# Mutating a nanobody against a DUF2203 protein

The target is a DUF2203 domain-containing protein from Planctomycetota.

Target sequence: MGSEKDASDSQSAEKQFTVDSANKTLPLVRAIVRDIVELYRDVSERKSRLEGLRKRRGKSSQSQDDPYREEVEQIQQDLDKDVAKLQGFVDELNDIGIELKDPAVGLVDFPTQMDGKTAFLCWQLGETEVQFWHTVEAGYANKEPLTTRPTDHAV

Starting nanobody, numbered sequentially rather than by an antibody scheme: QVQLVESGGGLVQAGDSLRLSCAASGLPSSFNVMGWFRQAPGREREFVASIFLDFGPSYGTDSVKGRFAISRDNAKNTMYLQMNSLKPEDTAVYYCAARSFWTRRNKYDYWGQGTQVTVSS

The predicted pose of the binder on its target:
């Protein structure tokens, strides 16, 4: 799959979704987002614990004489491996054309067009299907139910 | 106002080393990946290396692996590119850039003005 080495080419056109095409992706998207949410929580907890260890030990966590130096280094290496795994999950979403908005709760946006303008269909882990949308300006906080838009056209 | 300012470029000979710096100011915390790109005259801009600021892992393109290393100094809000064993084909303008980890890898929203690196044979 693509890597950051491709970023200099600026070659991707953003995919546009309809409600139906977004919902057809949900079985895959849900699996990926669940993995992201679980791994993000775990990585965040381990980072917090590691920062706490370093803080209580003061300067000793940086010293060659610190008896726990190897343990701290191993925890950091394990975190680095899991961050690489997390990047892989995010890459899977982005390859589908979906934007992750909140890794803690599993909120994603599907780029779409509403009345010829850029908008987003939004979905959060735990929801059965795509039911909301928002404009770029309004954001997720001011999302609207799809049932309040009588015309929902792909452009 | 977001600013990314590169420094450390110059003229060197093949085999020499240089260290580039990128000082960031005003960068929102959600922009937690910083990267280096380069562009030679008449060629497309290409990715060199990036680093995930929150947790630390870094990545580099194959053509510079073993020769270039990316790092950061969180206290100074500065990213570095250590370039060793420079070759004439490394000659380019080097750009610092920033993106969110959670967005597409090729979607860098903030860019510096660039610093020239010239490697003579």
């Amino acid at each position: 799959m693509g890597s950051e080495k491709d970023a200099s080419d600026s070659q991707s056109a953003e995919k546009q979704f309809t409600v139906d095409s977004a919902n057809k992706t949900l079985p895959l998207v849900r699996a990926i987002v669940r993995d992201i949410v679980e791994l993000y929580r775990d990585v965040s907890e381990r980072k917090s614990r590691l920062e706490g260890l370093r803080k209580r030990r003061g300067k000793s966590s940086q010293s060659q004489d610190d008896p726990y130096r190897e343990e701290v280094e191993q925890i950091q290496q394990d975190l680095d491996k899991d961050v690489a795994k997390l990047q892989g999950f995010v890459d899977e979403l982005n390859d589908i054309g979906i934007e992750l908005k909140d890794p803690a709760v599993g909120l994603v946006d599907f780029p779409t067009q509403m009345d010829g303008k850029t908008a987003f269909l939004c979905w959060q882990l735990g929801e059965t299907e795509v039911q909301f949308w928002h404009t770029v300006e309004a954001g997720y906080a001011n999302k609207e139910p799809l049932t309040t838009r009588p015309t929902d056209h792909a452009v | 106002q977001v600013q990314l300012v590169e420094s450390g470029g110059g003229l060197v000979q093949a085999g020499d080393s240089l260290r580039l710096s990128c000082a960031a100011s005003g960068l929102p915390s959600s922009f937690n990946v910083m990267g280096w790109f380069r562009q030679a005259p008449g060629r497309e801009r290409e990715f060199v290396a990036s680093i995930f600021l929150d947790f630390g892992p870094s990545y580099g393109t194959d053509s510079v692996k073993g020769r270039f290393a990316i790092s950061r100094d969180n206290a100074k809000n500065t990213m570095y590119l250590q370039m060793n064993s420079l070759k004439p084909e490394d000659t380019a303008v080097y750009y610092c850039a920033a993106r969110s980890f959670w967005t597409r890898r090729n979607k860098y929203d903030y860019w510096g003005q660039g610093t020239q690196v010239t490697v003579s044979s």

All structures here are computer models, and every effect on binding is predicted from them rather than measured.

## The binding loops and the target helix around Gln87

The first mutant, Val33→Leu + Arg105→Ile, alters the nanobody's CDR1 and CDR3 loops and ranks lower than the parent sequence. In the parent, Val33 has no consistent contact with the target, whereas Arg105 lies against target Gln87 and Asp91 and forms a salt bridge with the latter. Isoleucine offers that acid neither a charge nor a side-chain hydrogen bond, which may be the cost. However, the mutant cannot be placed reliably on the target, and the effects of the two mutations cannot be separated.

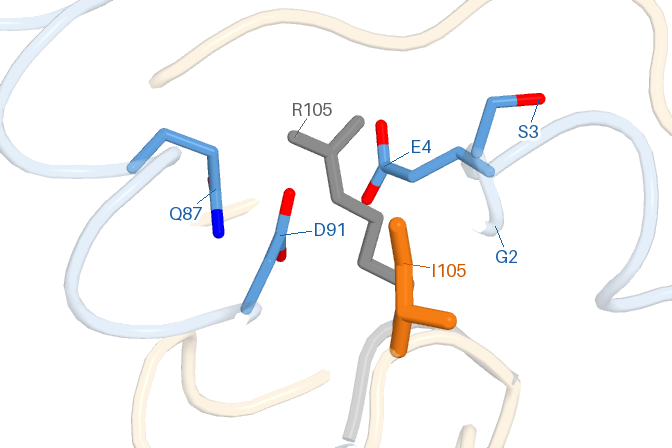
Arg105→Ile is laid onto the parent's pose near target Glu4, Gln87 and Asp91, with the old side chain gray, the new one orange and target residues blue. In every panel, a dashed line is a polar contact in that particular model; a bond that most other predictions lack is treated as absent in the text.

Tyr59→Phe, in CDR2, is predicted to destabilize the complex. The tyrosine only grazes target Ala84. With phenylalanine, the nanobody shifts and this position has no lasting contact. Since the two side chains differ only by a hydroxyl, that group may help set the loop's position.

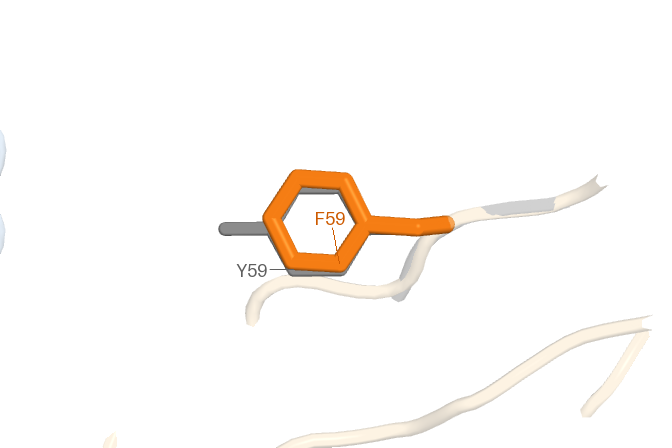
Tyr59→Phe is shown with the parent nanobody laid onto the mutant's pose.

Arg105→Gln leaves the ranking essentially unchanged, so the parent sequence is retained. Glutamine still rests against target Gln87, and a hydrogen bond to target Asp91 replaces the salt bridge. In this setting, a neutral polar partner for the acid seems to serve about as well as a charged one.

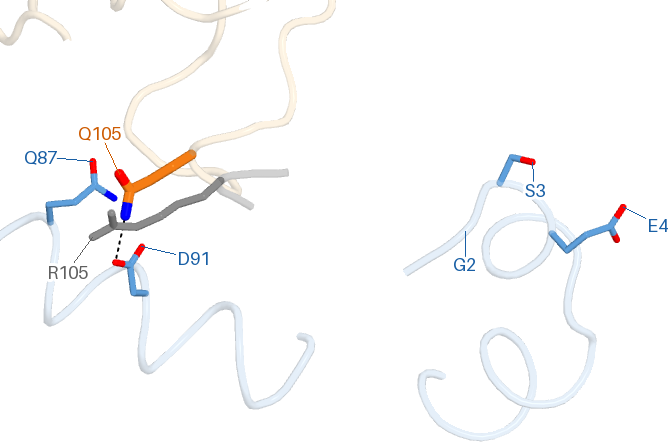
Arg105→Gln is shown with target residues including Glu4, Gln87 and Asp91.

With Asp54→Asn + Arg104→Thr, in CDR2 and CDR3 respectively, the nanobody ranks lower. Asp54 has a backbone hydrogen bond to target Lys47, while Asn54 merely brushes target Gln76. Thr104 stays against target Asn94 but lacks the arginine's hydrogen bond to that residue's backbone. The nanobody also moves, and its Arg105 no longer rests on target Gln87. Both mutated sites give up polar contacts, so either could be responsible.

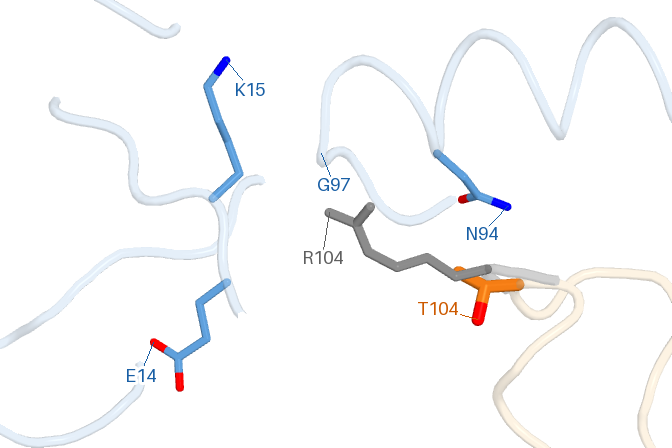
Arg104→Thr is shown with target Glu14, Lys15, Asn94 and Gly97.

## CDR3 near target Glu4, Gln87 and Asp91

The CDR3 mutation Tyr108→Asn is predicted to destabilize the complex. Tyr108 makes only glancing contact with target Glu4, and the mutant yields no dependable binding pose. So faint a contact does not explain the result, though the aromatic ring might support the loop's own shape.

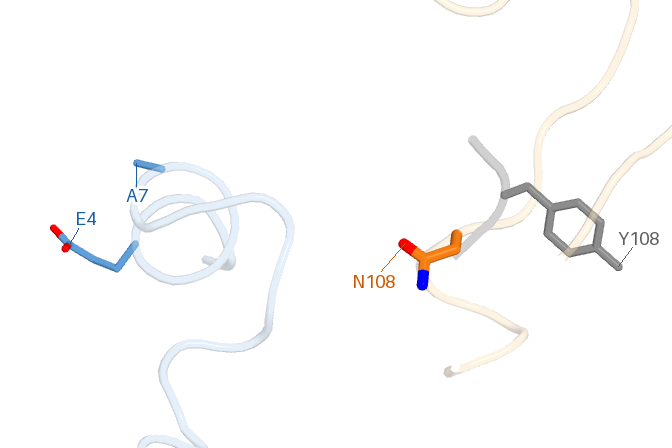
Tyr108→Asn appears beside target Glu4 and Ala7.

Arg99→Ile ranks far lower than the parent sequence. This CDR3 arginine only just reaches target Gln87, yet with isoleucine the nanobody's placement becomes uncertain. The penalty is much larger than the contact suggests. One possibility is that the long polar side chain helps organize CDR3 in a way that a short, branched one cannot.

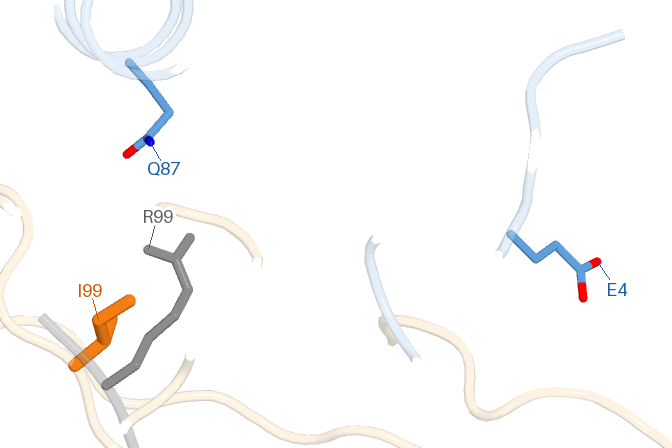
Arg99→Ile is shown with target Glu4 and Gln87.

Arg105→Ser has little predicted effect on the stability of the complex and is not carried forward. The nanobody settles in a different position, where serine lies against target Gln87 and hydrogen-bonds to target Asp91 through both backbone and side chain. These short-range bonds appear to compensate for the missing salt bridge.

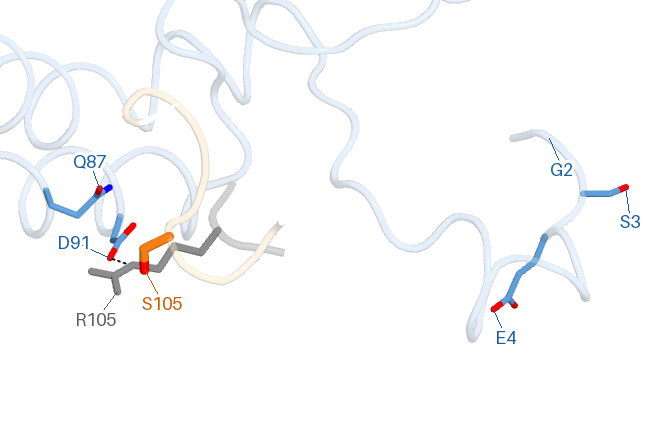
Arg105→Ser is drawn with target residues including Glu4, Gln87 and Asp91.

## The edge of CDR2 and the middle of CDR3

Ser58→Thr, in CDR2, is predicted to stabilize the complex, and this mutant becomes the parent sequence. Neither residue is in sustained contact with the target, so direct interactions do not account for the gain. The pose does change, and threonine's extra methyl group may favor a loop conformation that presents its neighbors better.

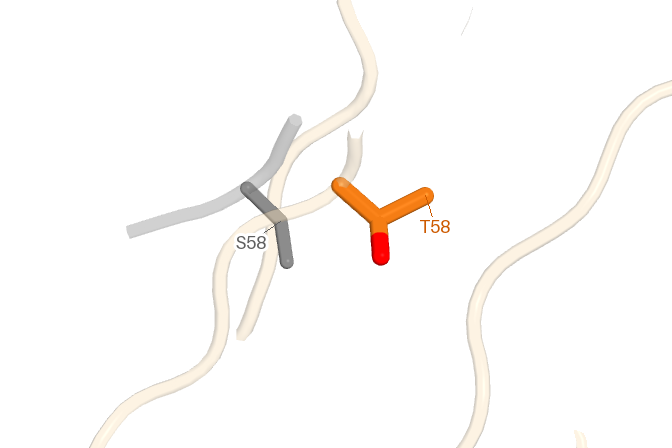
Ser58→Thr is shown with no target residue near enough to be drawn.

On this new parent, Arg104→Thr alone ranks lower. Arginine lies along target Asn94 and hydrogen-bonds to its backbone, whereas threonine hardly reaches that residue in an altered pose. The shorter side chain probably cannot span the gap. This mutation may therefore have contributed to the earlier loss alongside Asp54→Asn, although that does not show Asn54 to be harmless.

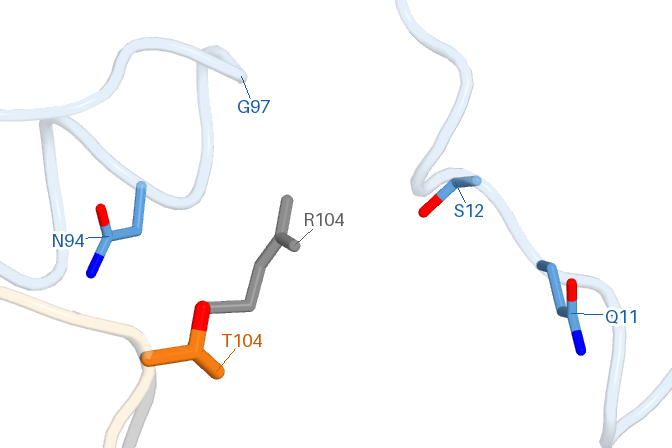
Arg104→Thr is shown with target Gln11, Ser12, Asn94 and Gly97.

A large destabilization is predicted for Phe101→Leu. In the parent, this CDR3 ring covers target Val83, Leu86 and Gln87, which occupy neighboring turns of a helix. The leucine mutant has no trustworthy pose from which to read new contacts. Hydrophobicity alone is apparently not enough, and the patch may need the broad, flat surface of an aromatic ring.

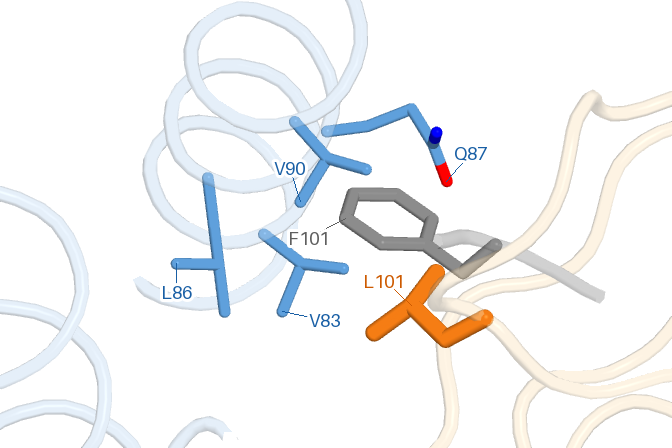
Phe101→Leu appears among target Val83, Leu86, Gln87 and Val90.

Arg105→Gln, now made in the parent carrying Thr58, ranks lower. The nanobody shifts, and glutamine contacts and hydrogen-bonds to target Gln87, leaving nothing in place of the arginine's salt bridge to target Asp91. In the starting sequence, the same mutation keeps a bond to Asp91 and is neutral. The comparison suggests that engaging this acid matters, and shows that a mutation's predicted effect can depend on the rest of the sequence.

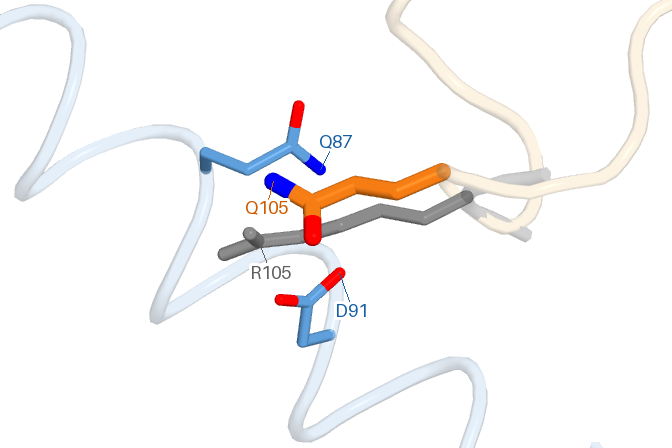
Arg105→Gln is shown beside target Gln87 and Asp91.

## CDR2 and CDR3 along target Asp80 to Asp91

The CDR2 mutant Pro57→Ser ranks higher and takes over as the parent sequence, keeping Thr58. Proline sits against target Asp80 and Val83 but cannot donate a hydrogen bond. Serine preserves the Val83 contact and hydrogen-bonds to Asp80. As the pose adjusts, nanobody Phe55 also recovers the backbone hydrogen bond to target Gln76 seen in the starting complex. The gain plausibly comes from giving the acid a polar partner, from freeing the backbone of proline's ring, or from both.

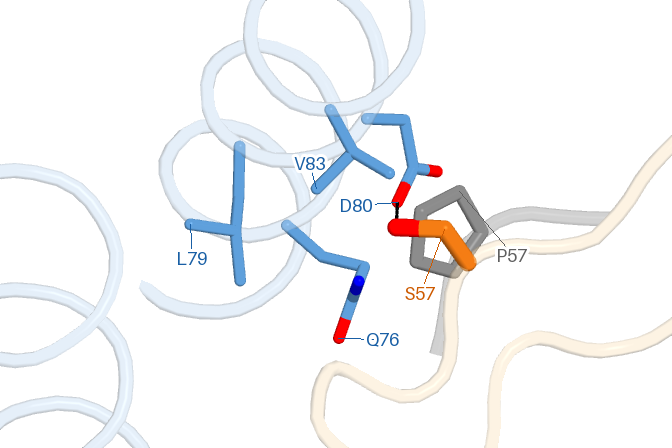
Pro57→Ser is shown with target Gln76, Leu79, Asp80 and Val83.

Phe52→Tyr + Arg105→Ser is predicted to stabilize the complex, and both mutations join the parent sequence. In CDR2, Tyr52 keeps the ring's contact with target Val83 and adds packing and a hydrogen bond to target Gln87. Ser105 stays against Gln87 and exchanges the salt bridge with target Asp91 for backbone and side-chain hydrogen bonds.

The effects spread through both loops. Nanobody Tyr59 now rests on target Asp80 and Ala84 and bonds to the Asp80 backbone. Meanwhile, nanobody Phe55 loses contact with target Ser44, and nanobody Thr103 and Arg104 lose their hydrogen bonds to target Asn94. Because Ser105 is neutral in the starting sequence, it is tempting to credit Tyr52, but neither mutation is tested alone in this background, so the gain belongs to the pair.

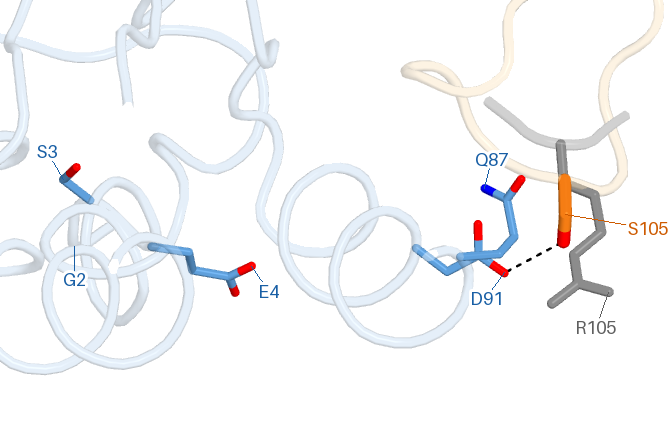
Arg105→Ser appears with target residues including Glu4, Gln87 and Asp91.

## CDR3 along target Gln87 to Asp95

Arg104→Asn lowers the ranking. In the current parent, Arg104 stretches across target Asp91, Asn94 and Asp95, forming salt bridges with the aspartates. Asparagine manages only a hydrogen bond to Asp95. Farther away, the hydrogen bonds from nanobody Tyr52 to target Gln87 and from nanobody Phe55 to target Gln76 disappear. Together with the threonine results, this suggests that position 104 needs reach and, in this pose, benefits from positive charge.

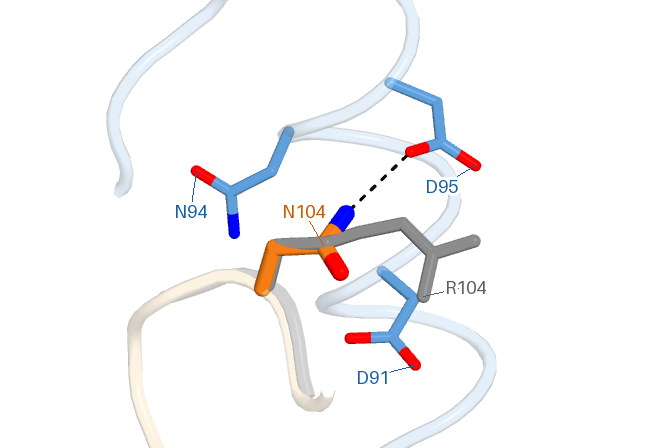
Arg104→Asn is shown with target Asp91, Asn94 and Asp95.

Arg99→Thr + Ser105→Gln is predicted to destabilize the complex severely. Arg99 hydrogen-bonds to target Gln87 in this parent, while threonine makes no persistent contact. Gln105 bonds to target Asp95, giving up the serine's hold on target Gln87 and Asp91. Backbone hydrogen bonds from nanobody Phe55, Phe101 and Trp102 to target Gln76, Gln87 and Asn94, respectively, are lost too. The result fits both the earlier sensitivity of Arg99 and the apparent value of a bond from position 105 to Asp91, but it cannot be assigned to either mutation alone.

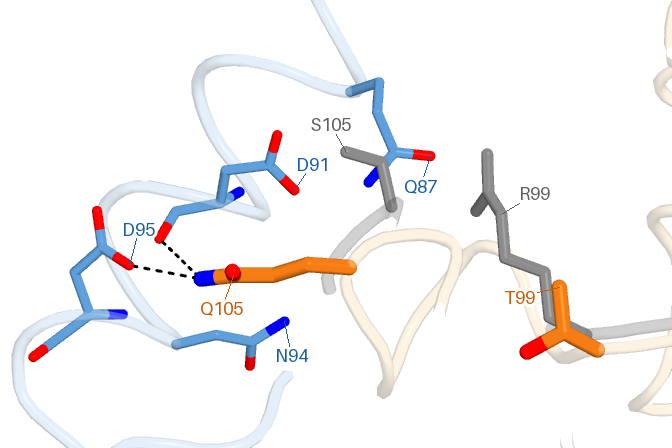
Arg99→Thr + Ser105→Gln is shown with target Gln87, Asp91, Asn94 and Asp95.

## The interface as a whole

The best design carries Phe52→Tyr + Pro57→Ser + Ser58→Thr + Arg105→Ser. It ranks far higher than the starting nanobody, and its interface is predicted with confidence.

Final sequence: QVQLVESGGGLVQAGDSLRLSCAASGLPSSFNVMGWFRQAPGREREFVASIYLDFGSTYGTDSVKGRFAISRDNAKNTMYLQMNSLKPEDTAVYYCAARSFWTRSNKYDYWGQGTQVTVSS

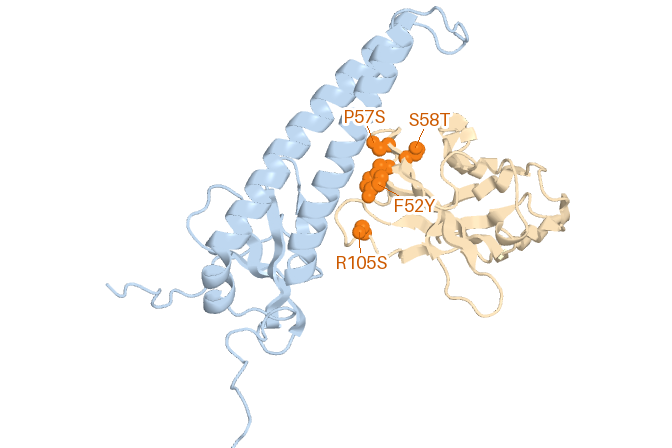
The whole final complex is shown with the target pale blue, the nanobody pale orange and the side chains that differ from the start as orange spheres.

On this mostly helical site, the predictions favor a binder with an aromatic core. Nanobody Phe101 covers target Val83, Leu86 and Gln87, and leucine is a poor substitute. Nanobody Phe55 meets target Val43, Lys47 and Val83, while nanobody Trp102 lies against target Tyr40, Leu86, Val90, Leu100 and Pro103. Neither Phe55 nor Trp102 is mutated here, so their importance is inferred from contacts alone.

Around that core, the predictions favor hydrogen-bond donors facing the helix's polar residues. Nanobody Ser57 and Tyr59 engage target Asp80, nanobody Tyr52 and Arg99 engage target Gln87, and a long, positive Arg104 on the nanobody reaches target Asp91 and Asp95. Binder position 105 accepts arginine, serine or, in one background, glutamine, apparently as long as it stays bonded to Asp91. Threonine is preferred to serine at binder position 58, despite having no steady contact.

The changes to avoid, by these predictions, are shortening the binder's Arg99 or Arg104, removing the rings of Phe101 or Tyr108, and dropping the hydroxyl of Tyr59. Arg99, Tyr59 and Tyr108 scarcely meet the target in the starting model, so a faint contact is no assurance that a residue is free to change.